Designing a minibinder against a ChsH2 zinc ribbon protein

The target was a ChsH2 rubredoxin-like zinc ribbon domain-containing protein from Burkholderiales.

Target sequence: MADAKPAAALTVLPYLETVGGDVHLLATQCDECGYHTFPPSTVCPRCMSLAVRPLRLQGQGVLYSYTTLRHGQGTAYAGYVDFPERIRVFGHLGGYTDAAPPVCDSLVRVVAAEPVEGARTSAPVDFKFVAAEATR

Starting binder: QLFFRIKDSPRTVIVEISVKQIKKALGKDYDESLVMQFMQSLAAPAIDKYGFKRFELSFSPFEDEDGEAWFSMELENLDQ

Predicted starting complex, target first:
């Protein structure tokens, strides 16, 4: 039985969902190794297991860490955001400047973003994280 | 396993992934930004383990001794 097809091909699944005007990221939880990963896929990218299930993230998370990206005509930020679903997602940060840079441990929310034509980036460009506002 | 390698320390996290194998795995869905996102996901435990708050990110291709192509992603802790 020479099956030429190896382990199932990794297919990236839709990772954005809008519910009642709120944007949510979708991820994958792996039942074999226990890892949660983004973007969601048909196969766990860490252990190549097929035992994966969808995971919807809340619309807010905590900014853990960030880096400055210097692409093209300016300064952009990206960083890791921790979600309550025990997953850390890397993404672009919007609304920050040199005078008001990202603040680690602050709350951020997911919003849809418009891809910049021709941009090369370290993360998907159709969403970003922005500061969550206080409810007062 | 043989798909990727991670080397981590308090100052640096390096993730290396085989270009041939990731292209084979992703097939028609291959996109460098998604590859980089997968590599960032693989680095996340080390970022947590060593408390990287601010870091420098670099990304480079390289060839191993057999001429096979790899992506190498390095995160350098700026707080160390």
């Amino acid at each position: 039985m020479a099956d030429a097809k190896p382990a199932a091909a990794l297919t990236v699944l839709p990772y954005l969902e809008t519910v009642g005007g709120d944007v949510h990221l979708l991820a994958t939880q792996c039942d074999e190794c226990g890892y949660h990963t983004f973007p969601p896929s048909t196969v766990c990218p860490r252990c190549m297991s097929l035992a994966v299930r969808p995971l919807r993230l809340q619309g807010q998370g905590v900014l853990y860490s960030y880096t400055t990206l210097r692409h093209g005509q300016g300064t952009a930020y990206a960083g890791y955001v921790d979600f309550p679903e025990r997953i850390r997602v890397f993404g672009h940060l919007g609304g920050y400047t040199d005078a008001a840079p990202p603040v680690c441990d602050s709350l951020v929310r997911v919003v849809a973003a418009e891809p910049v034509e021709g941009a090369r980036t370290s993360a998907p460009v159709d969403f970003k994280f922005v500061a969550a506002e206080a409810t007062r | 396993q043989l798909f990727f390698r991670i080397k981590d320390s308090p100052r640096t996290v390096i993730v290396e992934i085989s270009v041939k194998q990731i292209k084979k795995a992703l097939g028609k869905d291959y996109d460098e930004s998604l590859v980089m996102q997968f590599m960032q996901s693989l680095a996340a435990p080390a970022i947590d383990k060593y408390g990287f708050k601010r870091f420098e990110l670099s990304f480079s291709p390289f060839e191993d001794e057999d001429g096979e192509a790899w992506f190498s992603m390095e995160l350098e802790n700026l707080d160390q």

All structures and changes in binding described here were predicted by computation, not observed in experiments.

Trial 1. The first swaps were L34->F and F55->A. The binder's helical L34 had touched target V12, while F55, on a strand, had rested against target S65, Y66, T67, Y80 and F90. The pair was expected to reduce affinity. F34 additionally reached target P39, but A55 made only backbone hydrogen bonds. Losing the ring's broad packing was the likely cost, though the swaps were not separated.

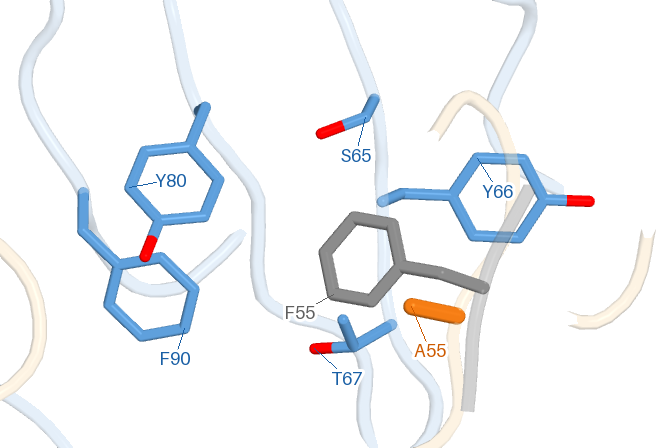
F55->A beside target S65, Y66, T67, Y80 and F90, with the old side chain gray, the new one orange and the target's residues blue. Each close-up shows one of several predicted models, with close polar atoms joined by dashes; the description keeps to bonds found in a majority of the models.

Trial 2. F55->Y added a hydroxyl to that same ring. This was expected to reduce affinity. Y55 kept most of its packing but lost target F90 and a backbone hydrogen bond with target Y66. The site probably suited a wholly nonpolar ring better.

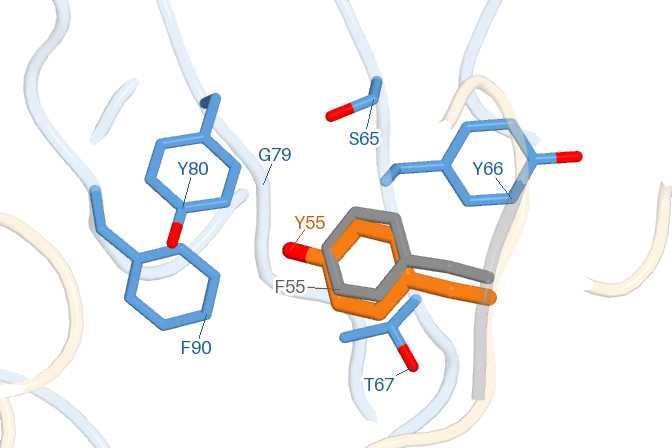
F55->Y among target S65, Y66, T67, Y80 and F90.

Trial 3. G51->W replaced a loop glycine that only grazed target Y64. Affinity was expected to stay about the same, and the swap was not kept. Tryptophan also just brushed Y64, so its bulk apparently found nothing to fill.

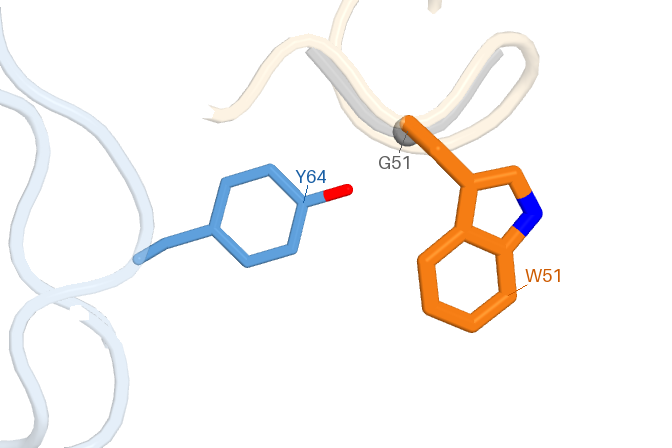
G51->W near target Y64.

Trial 4. L57->F enlarged a strand residue lying against target T67. No appreciable change in affinity was expected, and leucine stayed. The ring also reached target L69 and S122, but these extra contacts evidently added little.

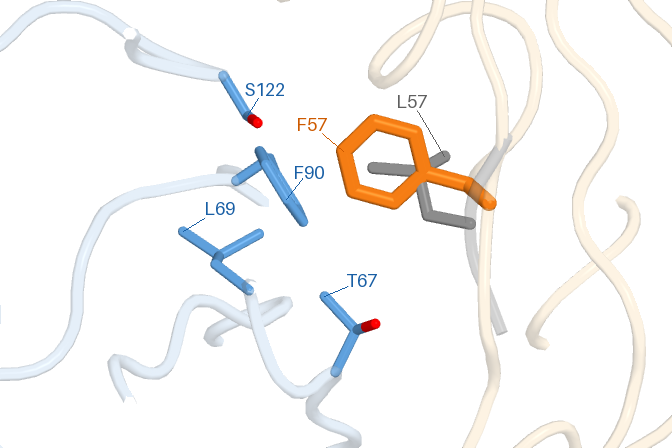
L57->F with target T67, L69, F90 and S122.

Trial 5. D48->N neutralized a helix residue that packed and formed a salt bridge with target R88. The swap was expected to reduce affinity. N48 offered R88 only a hydrogen bond. Since the two side chains are similar in size, the lost charge attraction was the likely cause.

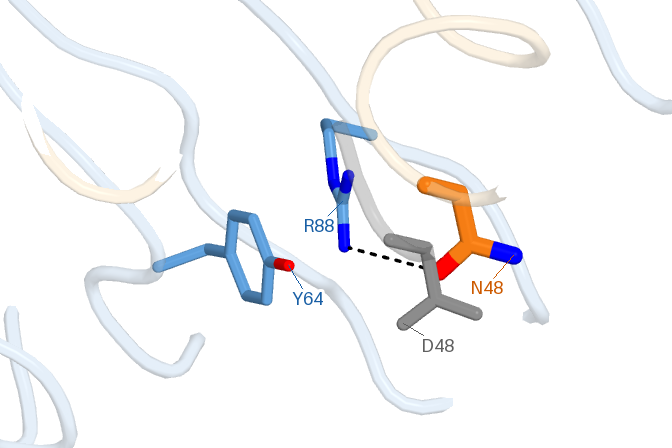
D48->N near target Y64 and R88.

Trial 6. L34->S and P45->D altered two residues of the binder's second helix, the first touching target V12 and the second skimming target Y35 and R46. Together they were expected to reduce affinity. D45 packed and hydrogen-bonded with Y35, but S34 had no lasting contact, and binder Q40 and D48 lost packing against target Y80 and R88. These losses may have outweighed the new bond.

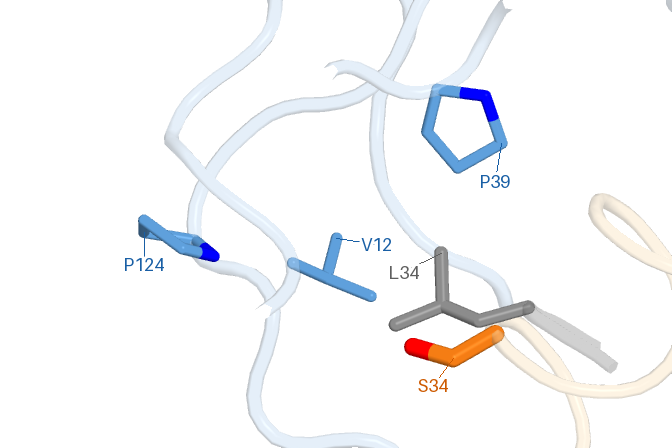
L34->S near target V12, P39 and P124.

Trial 7. I47->R changed a helix residue that lay against target Y64 and Y80. It was expected to enhance affinity and entered the working design. The binder shifted, with R47 packing on target Y80 and R88, binder M36 reaching target F90, and the loop residues G51 and K53 hydrogen-bonding to Y64. Arginine can stack against aromatic rings and even other arginines, which may have favored this arrangement despite some contacts lost along the helix.

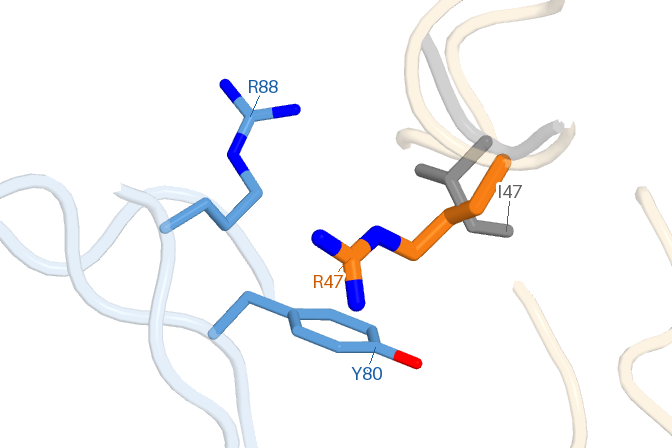
I47->R beside target Y80 and R88, with the old binder laid onto the new pose.

Trial 8. Q37->L was combined with the reversal R47->I. The helical Q37 had touched target F38, P39 and F127 and hydrogen-bonded to the backbone of target F90, while R47 had packed on Y80 and R88. The combination was expected to reduce affinity. The binder moved again, L37 could not make the hydrogen bond, and I47 touched only Y80. Binder M36 and G51 lost their recent contacts, suggesting that the previous gain had been undone.

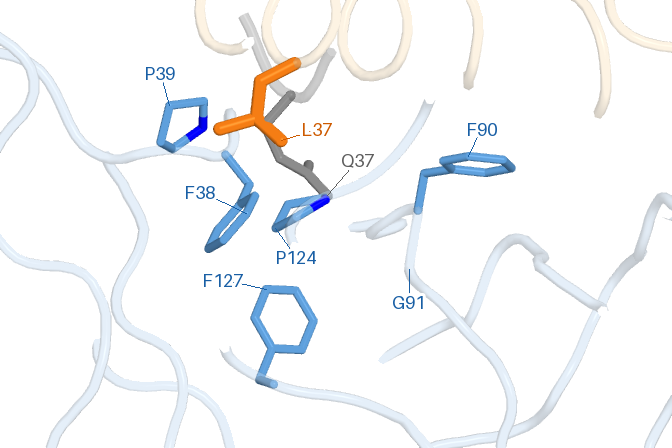
Q37->L among target F38, P39, F90, P124 and F127.

Trial 9. E56->D shortened a strand residue with only a glancing contact to target T67. A reduction in affinity was expected. D56 touched T67 just as lightly, so the contacts offered no explanation.

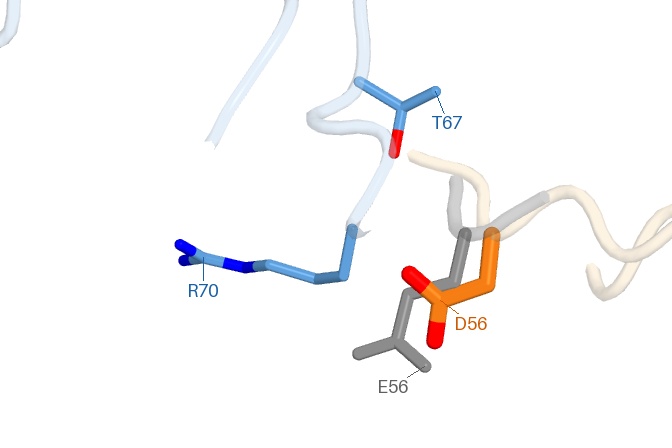
E56->D near target T67 and R70.

Trial 10. Q37->L alone replaced the glutamine bonded to target F90's backbone. Affinity was expected to be essentially unchanged, so glutamine remained. L37 packed on target P39 and F127. Binder D48 lost its salt bridge, but new hydrogen bonds from binder S33, A44 and R47 may have compensated. This pointed to R47->I as the main cost in trial 8.

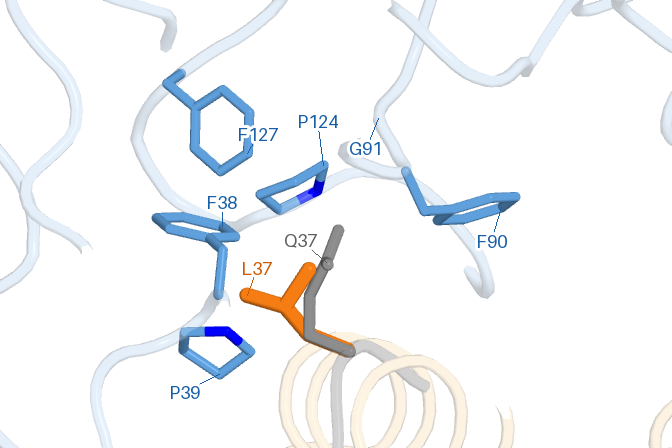
Q37->L beside target F38, P39, F90 and F127.

Trial 11. E56->R reversed the charge of the glutamate that grazed target T67. This was expected to reduce affinity sharply. R56 still scarcely met T67, but the binder shifted, losing the contact between its M36 and target F90 and two hydrogen bonds to target Y64. Repulsion from nearby target R70 was possible, but charge could not explain why aspartate had also fared poorly.

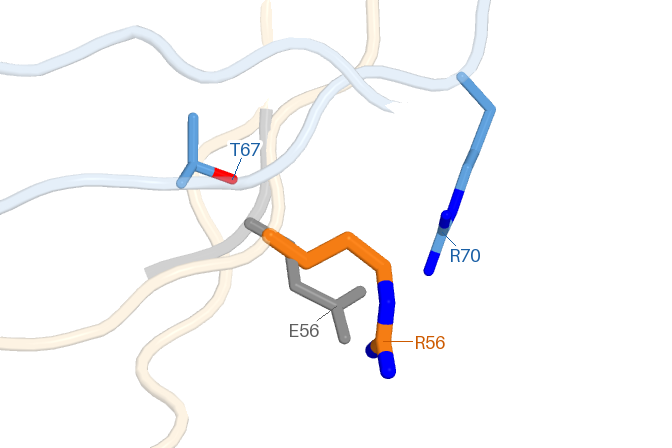
E56->R near target T67 and R70.

Trial 12. E32->K reversed the charge of a helix residue with no persistent target contact. The swap was expected to enhance affinity and joined the working design. K32 made no steady contact either, although binder L26 now met target L10 and binder L34 reached target P39. Any benefit was presumably indirect.

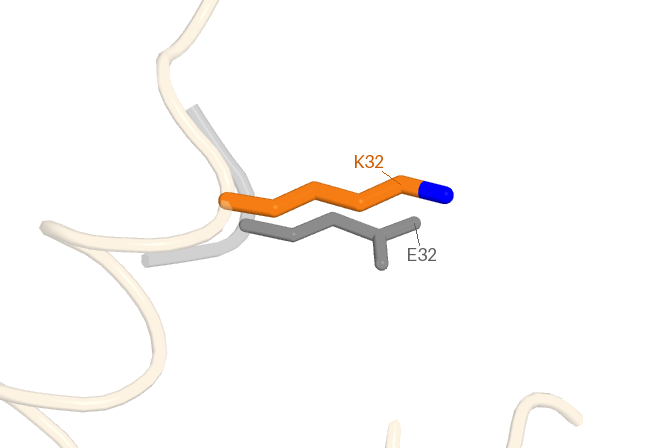
E32->K, with no target residue close enough to be drawn.

Trial 13. D31->N and L34->M came together. The loop residue D31 had brushed target Y15, and L34 had packed on target V12 and P39. The pair was expected to enhance affinity, and both were carried forward. N31 had no stable contact and M34 merely grazed Y15. However, the binder resettled, with its A25 forming a backbone hydrogen bond to V12, its F38 packing on V12, and its P45 meeting target R46. The new placement probably mattered, but neither swap could be credited alone.

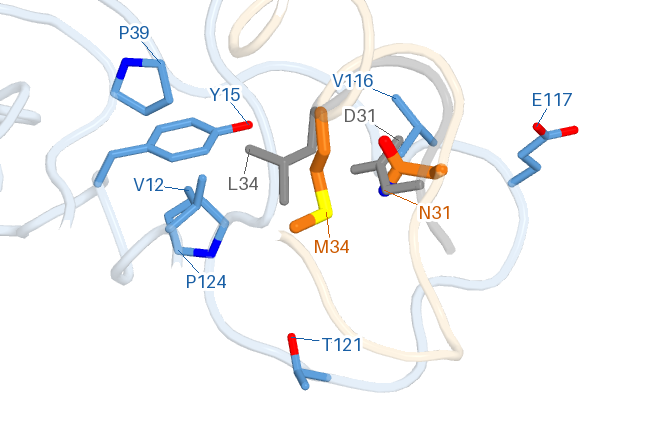
L34->M and D31->N, with target residues including V12, Y15 and P39.

Trial 14. Q37->L was tried in the new working design, where glutamine packed on target F38, P39, F90 and F127 and still bonded to F90's backbone. This time a large reduction in affinity was expected. L37 retained only the F90 and F127 packing, the binder shifted, and its S33 and F52 lost hydrogen bonds to target D126 and Y64. Given trial 10, the glutamine's value seemed to depend on how the binder sat.

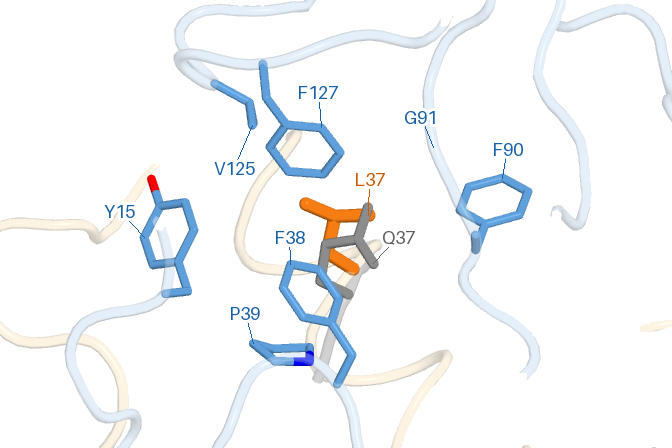
Q37->L among target Y15, F38, P39, F90 and F127.

Trial 15. P45->F replaced the helix proline resting on target Y35 and R46. Affinity was expected to fall steeply. F45 touched the same residues, but binder Q37 lost packing with target P39 and F90, and binder F52 lost its hydrogen bond to target Y64. The larger ring may have disturbed the seating of the helix.

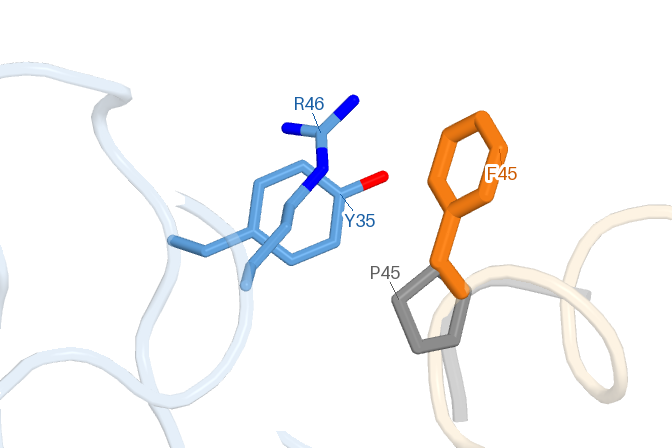
P45->F beside target Y35 and R46.

Trial 16. S41->G was paired with K53->H. The helical S41 had lightly touched target F38, P39 and P45, while K53 had packed and hydrogen-bonded with target Y64 and formed a salt bridge to target D105. These swaps were expected to reduce affinity. G41 remained marginal, H53 kept only the Y64 packing, and binder D48 lost its salt bridge too. Shorter, mostly neutral histidine was a plausible cause, though glycine might also have loosened the helix.

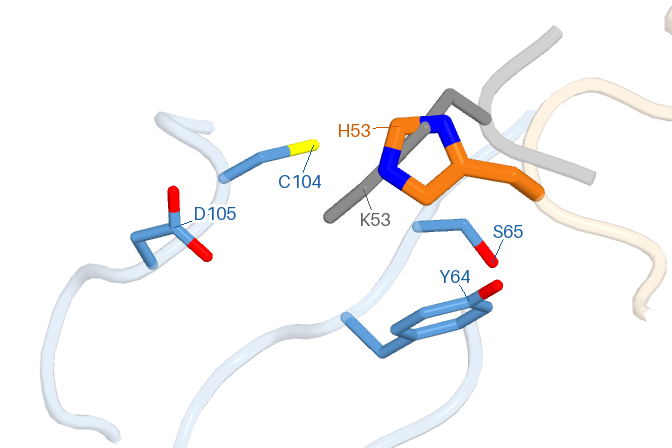
K53->H near target Y64, S65, C104 and D105.

The best design came from trial 13. It carried D31->N, E32->K, L34->M and I47->R, had a confidently modelled interface, and was expected to bind far more strongly than the starting binder.

Final binder: QLFFRIKDSPRTVIVEISVKQIKKALGKDYNKSMVMQFMQSLAAPARDKYGFKRFELSFSPFEDEDGEAWFSMELENLDQ

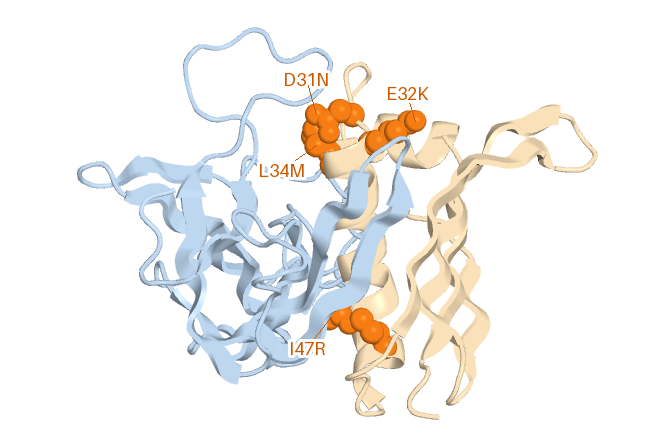
The final complex, with the target pale blue, the binder pale orange and the side chains that differ from the start as orange spheres.

The predictions favored a binder that covered the target's strands around Y64, Y80, R88 and F90. This called for phenylalanine at binder position 55, arginine at 47 against Y80 and R88, and an acidic residue at 48 to pair with R88. Lysine at 53, opposite target D105, also appeared useful. In the final arrangement, glutamine at 37 supplied both packing and a hydrogen bond to F90's backbone, while compact proline at 45 suited target Y35 and R46. Glutamate at 56, lysine at 32 and the N31 and M34 pair were preferred despite little direct contact.

The changes to avoid were a hydroxyl on the ring at 55, a neutral amide at 48, a bulky ring at 45, aspartate or arginine at 56 and, in the final arrangement, leucine at 37. Larger aromatic side chains at 51 and 57 brought no predicted gain.